Substitutions in a minibinder against a YmaF family protein

The target is a YmaF family protein from a Bacillota bacterium.

Target sequence: MREKYTKHVHAYGTRVSFVRDHDHLMLGVSGTPRPLSGNDHDHMISGRTTFDAGHFHTYSVSTGPSVRIWHTQHIHYYEGETDVALEHKHSFADNTERAPYDTSPYDTSYD

Starting minibinder: NRQREFRRFMKKMEEKMNEFLDKNGDESDKVQDVASAVVDIMDYASRFGKSKKEARKELDDFVKDIDSDKAAKLAEDLFDEFFDR

The two are predicted to dock like this:
């Protein structure tokens, strides 16, 4: 596969599982690509949840590999659990927003 | 409503960060720090009703600590975009 990607990030936004009568949002942008085999990549998803019910949690997960959407865009699946805060944690699972593999008119390989 | 607004802003943030990375690839390690700071500022301000002026103090503290003028400008631009909506 001749996928070409530049340094990029994906937006993400998901609601964590409802636990102890509350939830939080996970919002942000991923890290830049980390190489996988086959000229593929993943990203880190890390940060703090929104502050709800008087607290927040932290999270840090790797995404799955890129999944092509249409001709030039891709997403990544991610799942995991937050850290423990106030004696509980939340689970989450979602996909990132779409980002292009390569949109540069500079690519000279298209002949 | 608040979730929808934040998700829309995250997409805008992604766009600006990918533009930044295209022009400033050697500073790619700064984008998560900027994103984390801006997201924390906007969540806190939205949750506790902070004005742009009140929230600016948190931004200024972040900008002082980051050792990149380009990343500092990115953070200020994103901050302004969020509060001037």
């Amino acid at each position: 596969m001749r996928e070409k990607y530049t340094k990029h990030v994906h937006a993400y936004g998901t609601r964590v599982s409802f636990v102890r009568d509350h939830d939080h949002l996970m919002l942000g942008v991923s890290g830049t690509p980390r190489p996988l085999s086959g000229n593929d990549h993943d990203h880190m998803i890390s940060g703090r949840t929104t502050f709800d019910a008087g607290h927040f949690h932290t999270y840090s997960v790797s995404t799955g590999p890129s999944v092509r959407i249409w001709h030039t865009q891709h997403i990544h699946y991610y799942e995991g659990e937050t850290d423990v805060a106030l004696e509980h944690k939340h689970s989450f699972a979602d996909n990132t927003e779409r980002a292009p593999y390569d949109t540069s008119p500079y690519d000279t390989s298209y002949d | 409503n608040r979730q929808r607004e934040f998700r829309r802003f995250m997409k805008k943030m992604e766009e600006k960060m990918n533009e930044f990375l295209d022009k400033n690839g050697d500073e790619s390690d700064k984008v998560q720090d900027v994103a984390s700071a801006v997201v924390d500022i906007m969540d806190y301000a939205s949750r506790f009703g902070k004005s742009k002026k009140e929230a600016r103090k948190e931004l200024d503290d972040f900008v002082k600590d980051i050792d990149s003028d380009k990343a500092a400008k990115l953070a200020e631009d994103l901050f302004d975009e969020f509060f001037d909506r």

All structures and outcomes here come from computational prediction rather than measurement, and real binding may differ.

The first trial is Asn18Val + Ala35Val, and predicted affinity falls sharply. Asn18, in the binder's first helix, lies against target His8 and hydrogen bonds to the backbone of target Val9. Valine has no polar group for that bond and loses steady contact. In the second helix, Val35 gains packing on target Gly28 and Val29, so the lost asparagine is the likelier cause.

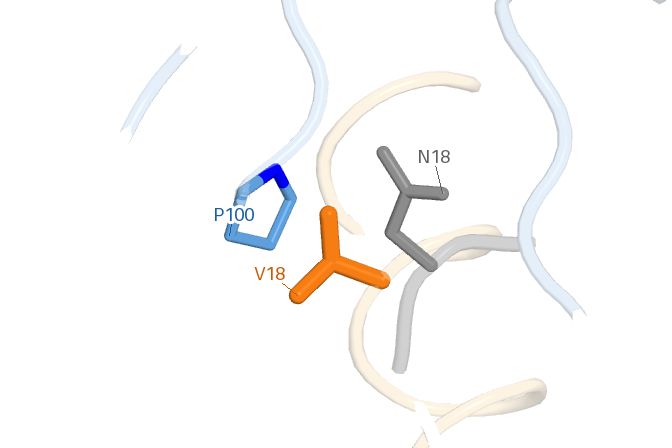
Asn18Val near target Pro100, with the old binder laid onto the new pose, the old side chain gray, the new one orange and the target blue. Only one of the repeated predictions is pictured each time, with dashes for its possible hydrogen bonds; the text goes by what most predictions agree on, which may be fewer bonds.

Glu14Trp + Gln32Leu gives a large predicted loss. Glu14, in the first helix, rests on target Val9, His10 and Ala11 and hydrogen bonds to the Ala11 backbone. Tryptophan covers the same residues but bonds to the Val9 backbone instead. In the second helix, Leu32 only grazes target Ser30 and Gly31, where glutamine packs. Either change could be responsible.

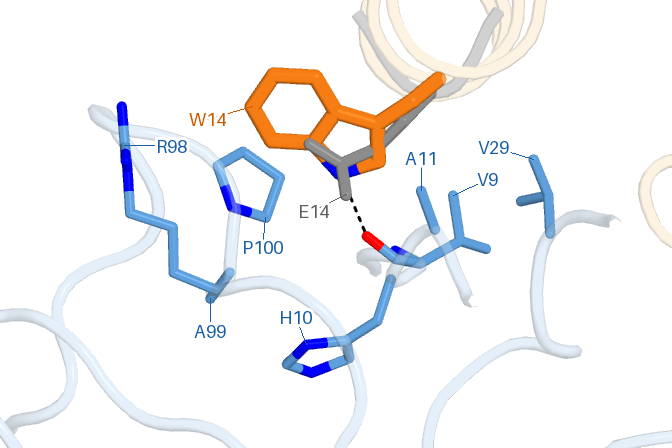
Glu14Trp with target Val9, His10, Ala11 and Arg98.

With Asp22Tyr + Asp43Leu, predicted affinity rises. Asp22 has no steady partner, whereas the tyrosine ring reaches from the first helix to target Ser104 and Pro105. Leu43, in the second helix, keeps aspartate's packing on target Thr50 but gives up its hydrogen bond to the target Phe51 backbone. Added nonpolar contact may outweigh this and the loss of binder Arg47's salt bridge to target Asp52. The pair becomes part of the working design.

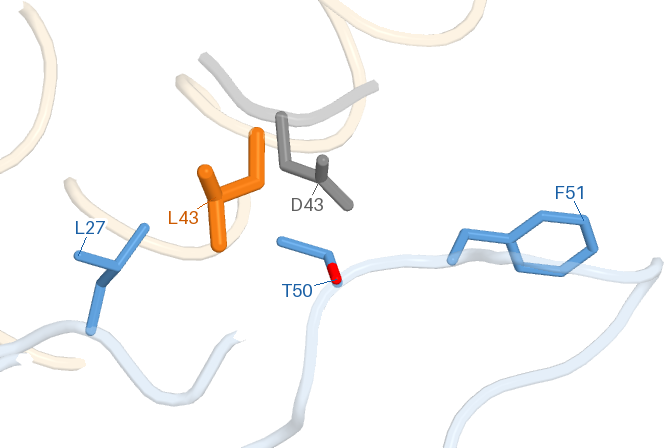
Asp43Leu with target Leu27, Thr50 and Phe51.

Glu14Asp + Gln32Leu is predicted to be severely damaging. Aspartate, one carbon shorter than glutamate, still bonds to target Ala11 but leaves Val9 and His10 and touches target Glu97, a like charge. Leu32 packs on target Gly31 as glutamine does, which points toward position 14.

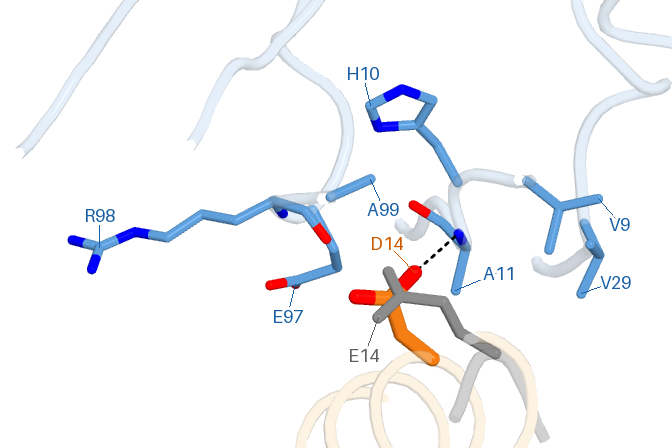
Glu14Asp with target Val9, His10, Ala11 and Glu97.

Gln3Met + Tyr22Lys leaves predicted affinity about level. At the start of the first helix, methionine trades a hydrogen bond to target Arg15 for packing on target Gly13 and Thr14. Lys22 loses the tyrosine's contacts, so either these matter little or methionine compensates. The working design stays as it is.

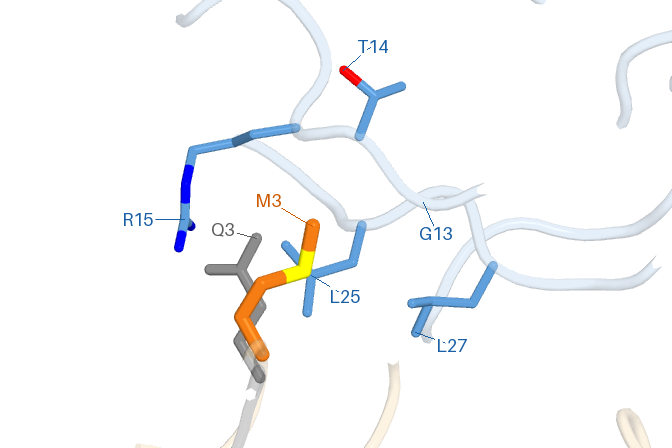
Gln3Met with target Gly13, Thr14, Arg15 and Leu25.

Phe6Met + Gln32His is predicted to be tolerated. Methionine in the first helix only brushes target Leu27, on which phenylalanine packs. His32 stays on target Gly31 and adds a hydrogen bond to target Ser46, perhaps offsetting that loss. Neither is kept.

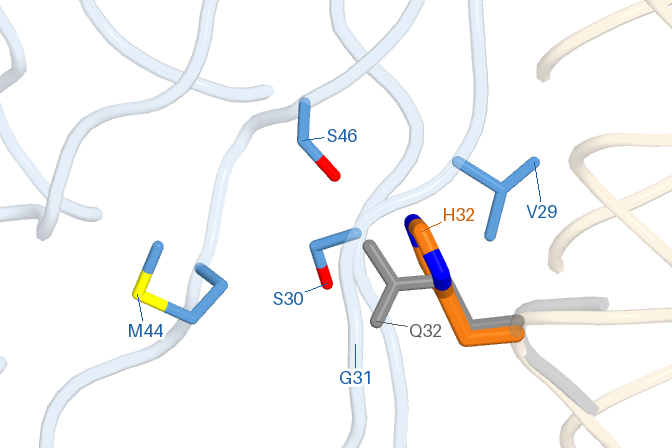
Gln32His with target Ser30, Gly31 and Ser46.

Predicted affinity falls steeply with Leu21Gln + Tyr22His. Leu21, late in the first helix, lies against target His8 and Thr32. The polar glutamine leaves Thr32 for target Lys7, and binder Gly25 loses its backbone hydrogen bond to that lysine. His22 still finds target Thr103 and Ser104, making the leucine the more plausible source of the loss.

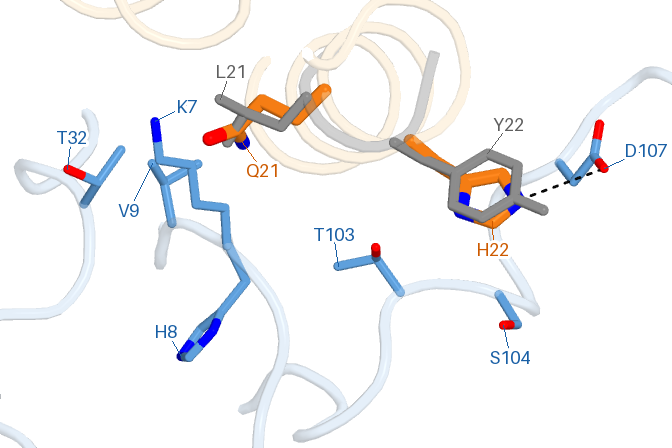
Leu21Gln + Tyr22His with target Lys7, His8, Thr32, Thr103 and Ser104.

Lys11Leu + Glu14Asp also brings a large predicted loss. Leucine in the first helix touches target Glu97 but cannot reproduce lysine's hydrogen bond to the target Arg98 backbone. Asp14 keeps His10 and Ala11 on the target, yet loses both the Val9 packing and the Ala11 bond.

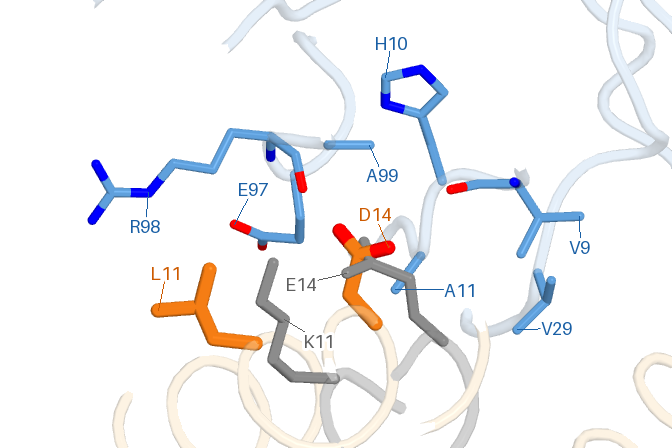
Lys11Leu + Glu14Asp with target Val9, Ala11, Glu97 and Arg98.

For Glu14Asp + Arg47Lys, predicted affinity falls a long way. Lys47, in the second helix, preserves arginine's hydrogen bond to the target Phe51 backbone, though not its packing there. Asp14 again withdraws from target Val9 and His10 and meets Glu97. Its recurrence with different partners suggests that aspartate is too short for this site.

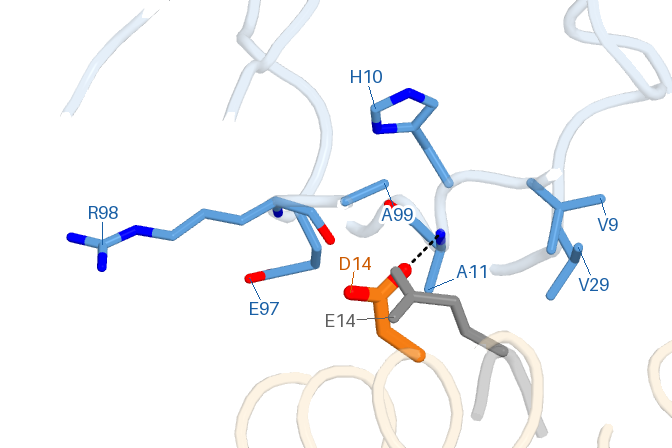
Glu14Asp with target Val9, His10, Ala11 and Glu97.

Glu14Asp + Gln32Lys is predicted to be very damaging. Lys32 leaves target Gly31 and only skims Val29 and Ser46. Asp14 holds its bond to target Ala11 but, as in every aspartate trial, misses Val9. That hydrogen bond alone appears insufficient.

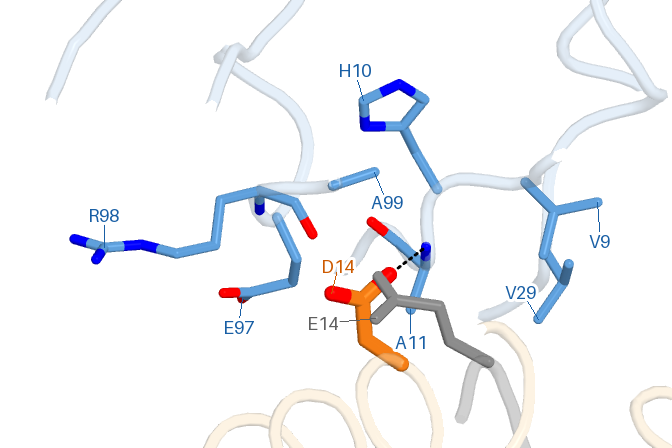
Glu14Asp with target Val9, Ala11 and Glu97.

Met17Ile + Gly25Pro gives a predicted gain. The branched isoleucine in the first helix packs on target Val9, whereas methionine lies on target Val29. Pro25 retains the backbone hydrogen bond to target Lys7 and may stiffen the loop between the helices. Binder Glu15 and Asn18 also pick up target Tyr110. The credit cannot be divided, and both substitutions join the working design.

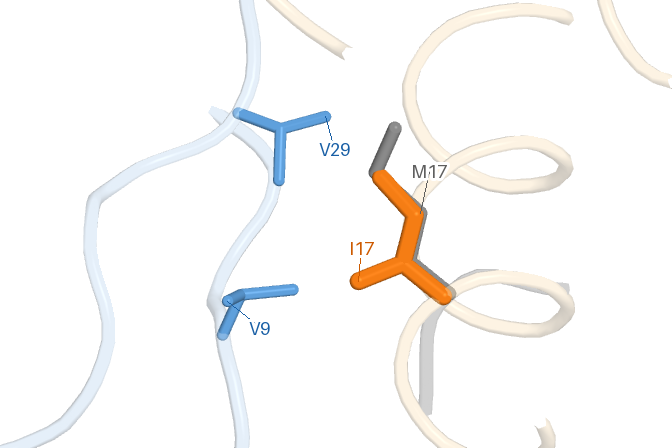
Met17Ile with target Val9 and Val29.

Ser28Asp + Arg47Glu makes little predicted difference. Early in the second helix, aspartate replaces serine's hydrogen bond to target Lys7 with a salt bridge. Glu47 pairs with target Arg48 while still holding Phe51. The charges are complementary, but exposed salt bridges often add little, and the target Tyr110 contacts disappear. The pair is not adopted.

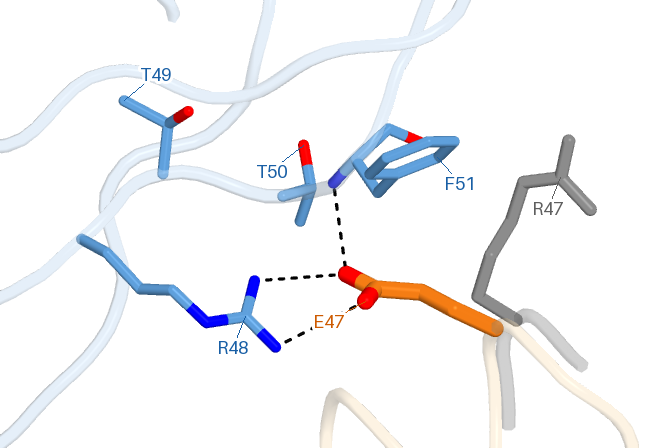
Arg47Glu with target Arg48, Thr50 and Phe51.

Predicted affinity holds steady with Gln3Glu + Arg47Glu. Glu3 stays on target Leu25 and forms a salt bridge with target Arg15. Glu47 keeps its packing on target Phe51 but not the backbone bond. Again a new charge pair brings no clear benefit, and the working design is unchanged.

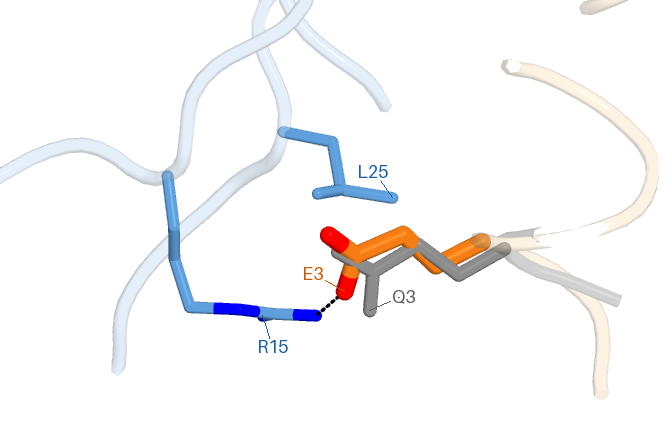
Gln3Glu with target Arg15 and Leu25.

A large predicted loss follows Pro25Arg + Val31Phe. Arg25 loses the loop's bond to target Lys7. Val31, in the second helix, sits at the fringe of target Val9 and Thr32, and phenylalanine makes no steady contact. The binder shifts on the target, possibly because the loop loosens or the bulky ring fits poorly.

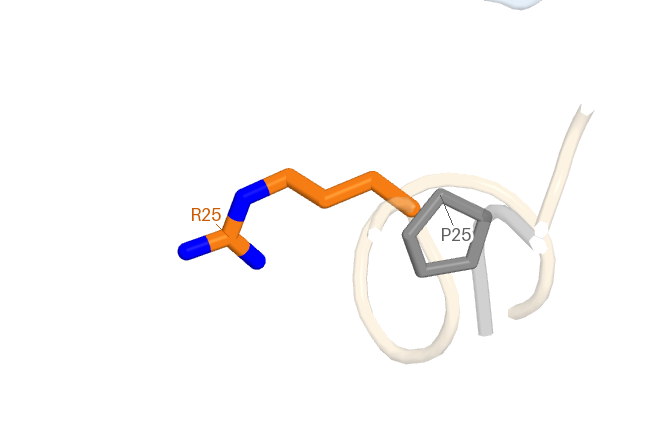
Pro25Arg, with no target residue close enough to be drawn.

Glu14Gln + Ser28Asp is predicted to be tolerated, and is not carried forward. Glutamine matches glutamate's length, preserves its contacts with target Val9, His10 and Ala11, and adds a hydrogen bond to the target Arg98 backbone, while binder Lys11 loses its own. Asp28 again pairs with target Lys7. Position 14 seems to need reach more than charge.

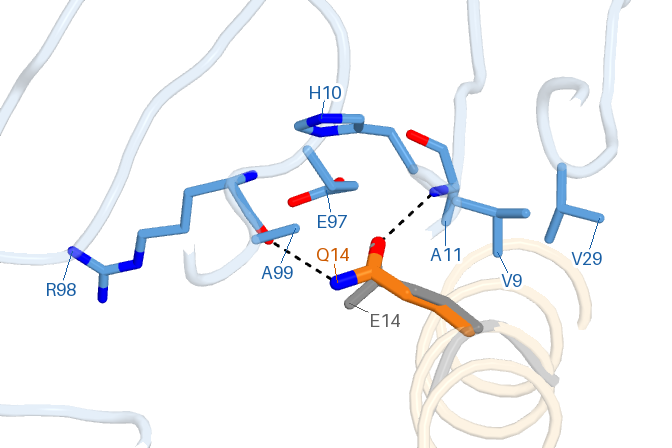
Glu14Gln with target Val9, His10, Ala11 and Arg98.

Glu14Gln + Arg47Glu yields neither a predicted gain nor a loss. Gln14 repeats its packing and its bonds to target Ala11 and Arg98, and Glu47 pairs with target Arg48. This supports glutamine as a stand-in for glutamate, but the working design stays the same.

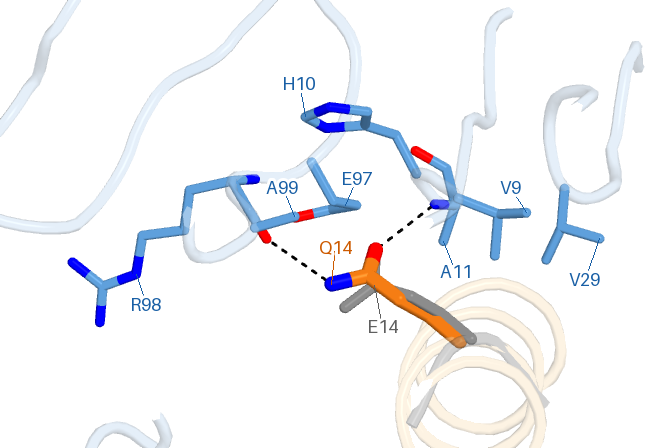
Glu14Gln with target Val9, Ala11 and Arg98.

With Leu21Phe + Tyr22Leu, predicted affinity falls. Phe21 keeps target Thr32 but exchanges His8 for Lys7, and binder Pro25 loses its bond to that lysine. Leu22 has no steady contact. Since Lys22 is tolerated without one, a poorer fit at position 21 is the likelier explanation.

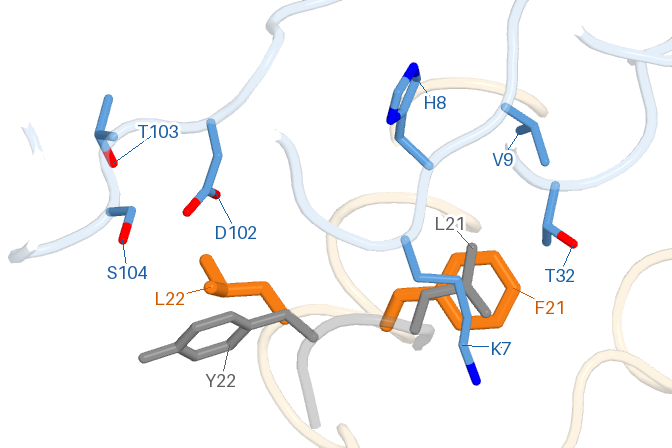
Leu21Phe + Tyr22Leu with target Lys7, His8, Thr32 and Ser104.

Glu15Ile + Tyr22His leaves predicted affinity essentially unchanged. Ile15 loses glutamate's contact with target Tyr110, which therefore seems dispensable. His22 lays its ring on target Thr103, Ser104 and Pro105, much like tyrosine. Its tolerance here strengthens the inference that Leu21Gln drives the earlier loss. Neither substitution is kept.

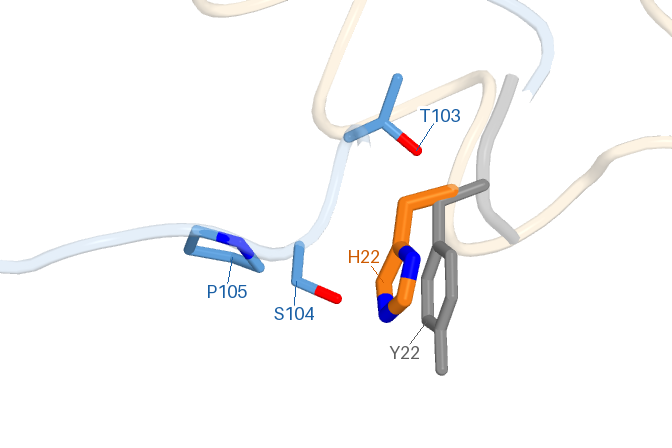
Tyr22His with target Thr103, Ser104 and Pro105.

The best design overall carries Met17Ile + Asp22Tyr + Gly25Pro + Asp43Leu. It shows a large predicted gain over the start, and its interface is modelled with confidence.

Final minibinder: NRQREFRRFMKKMEEKINEFLYKNPDESDKVQDVASAVVDIMLYASRFGKSKKEARKELDDFVKDIDSDKAAKLAEDLFDEFFDR

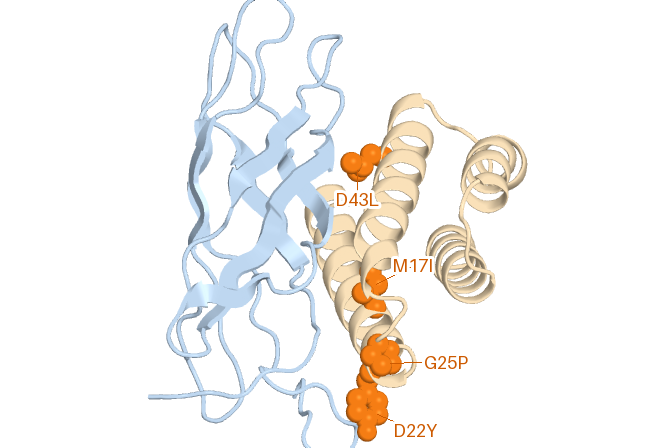
The final complex, with the target pale blue, the binder pale orange and the side chains that differ from the start as orange spheres.

The predictions favor a binder whose first helix fits closely along target Lys7 to Ala11, although paired substitutions make each position's role an inference. Binder position 14 needs glutamate or glutamine, long enough to cover target Val9 and His10 while bonding to the Ala11 backbone. Position 18 suits asparagine, which bonds to the Val9 backbone, and position 21 suits leucine, between target His8 and Thr32.

Around this center, the predictions favor Ile17 together with Pro25, and Tyr22 together with Leu43, with histidine an acceptable ring at 22. Positions 3, 28 and 47 accept acidic residues facing the target's basic side chains, without predicted gain. The changes to avoid are aspartate or tryptophan at 14, valine at 18, glutamine or phenylalanine at 21, and arginine at 25 combined with phenylalanine at 31.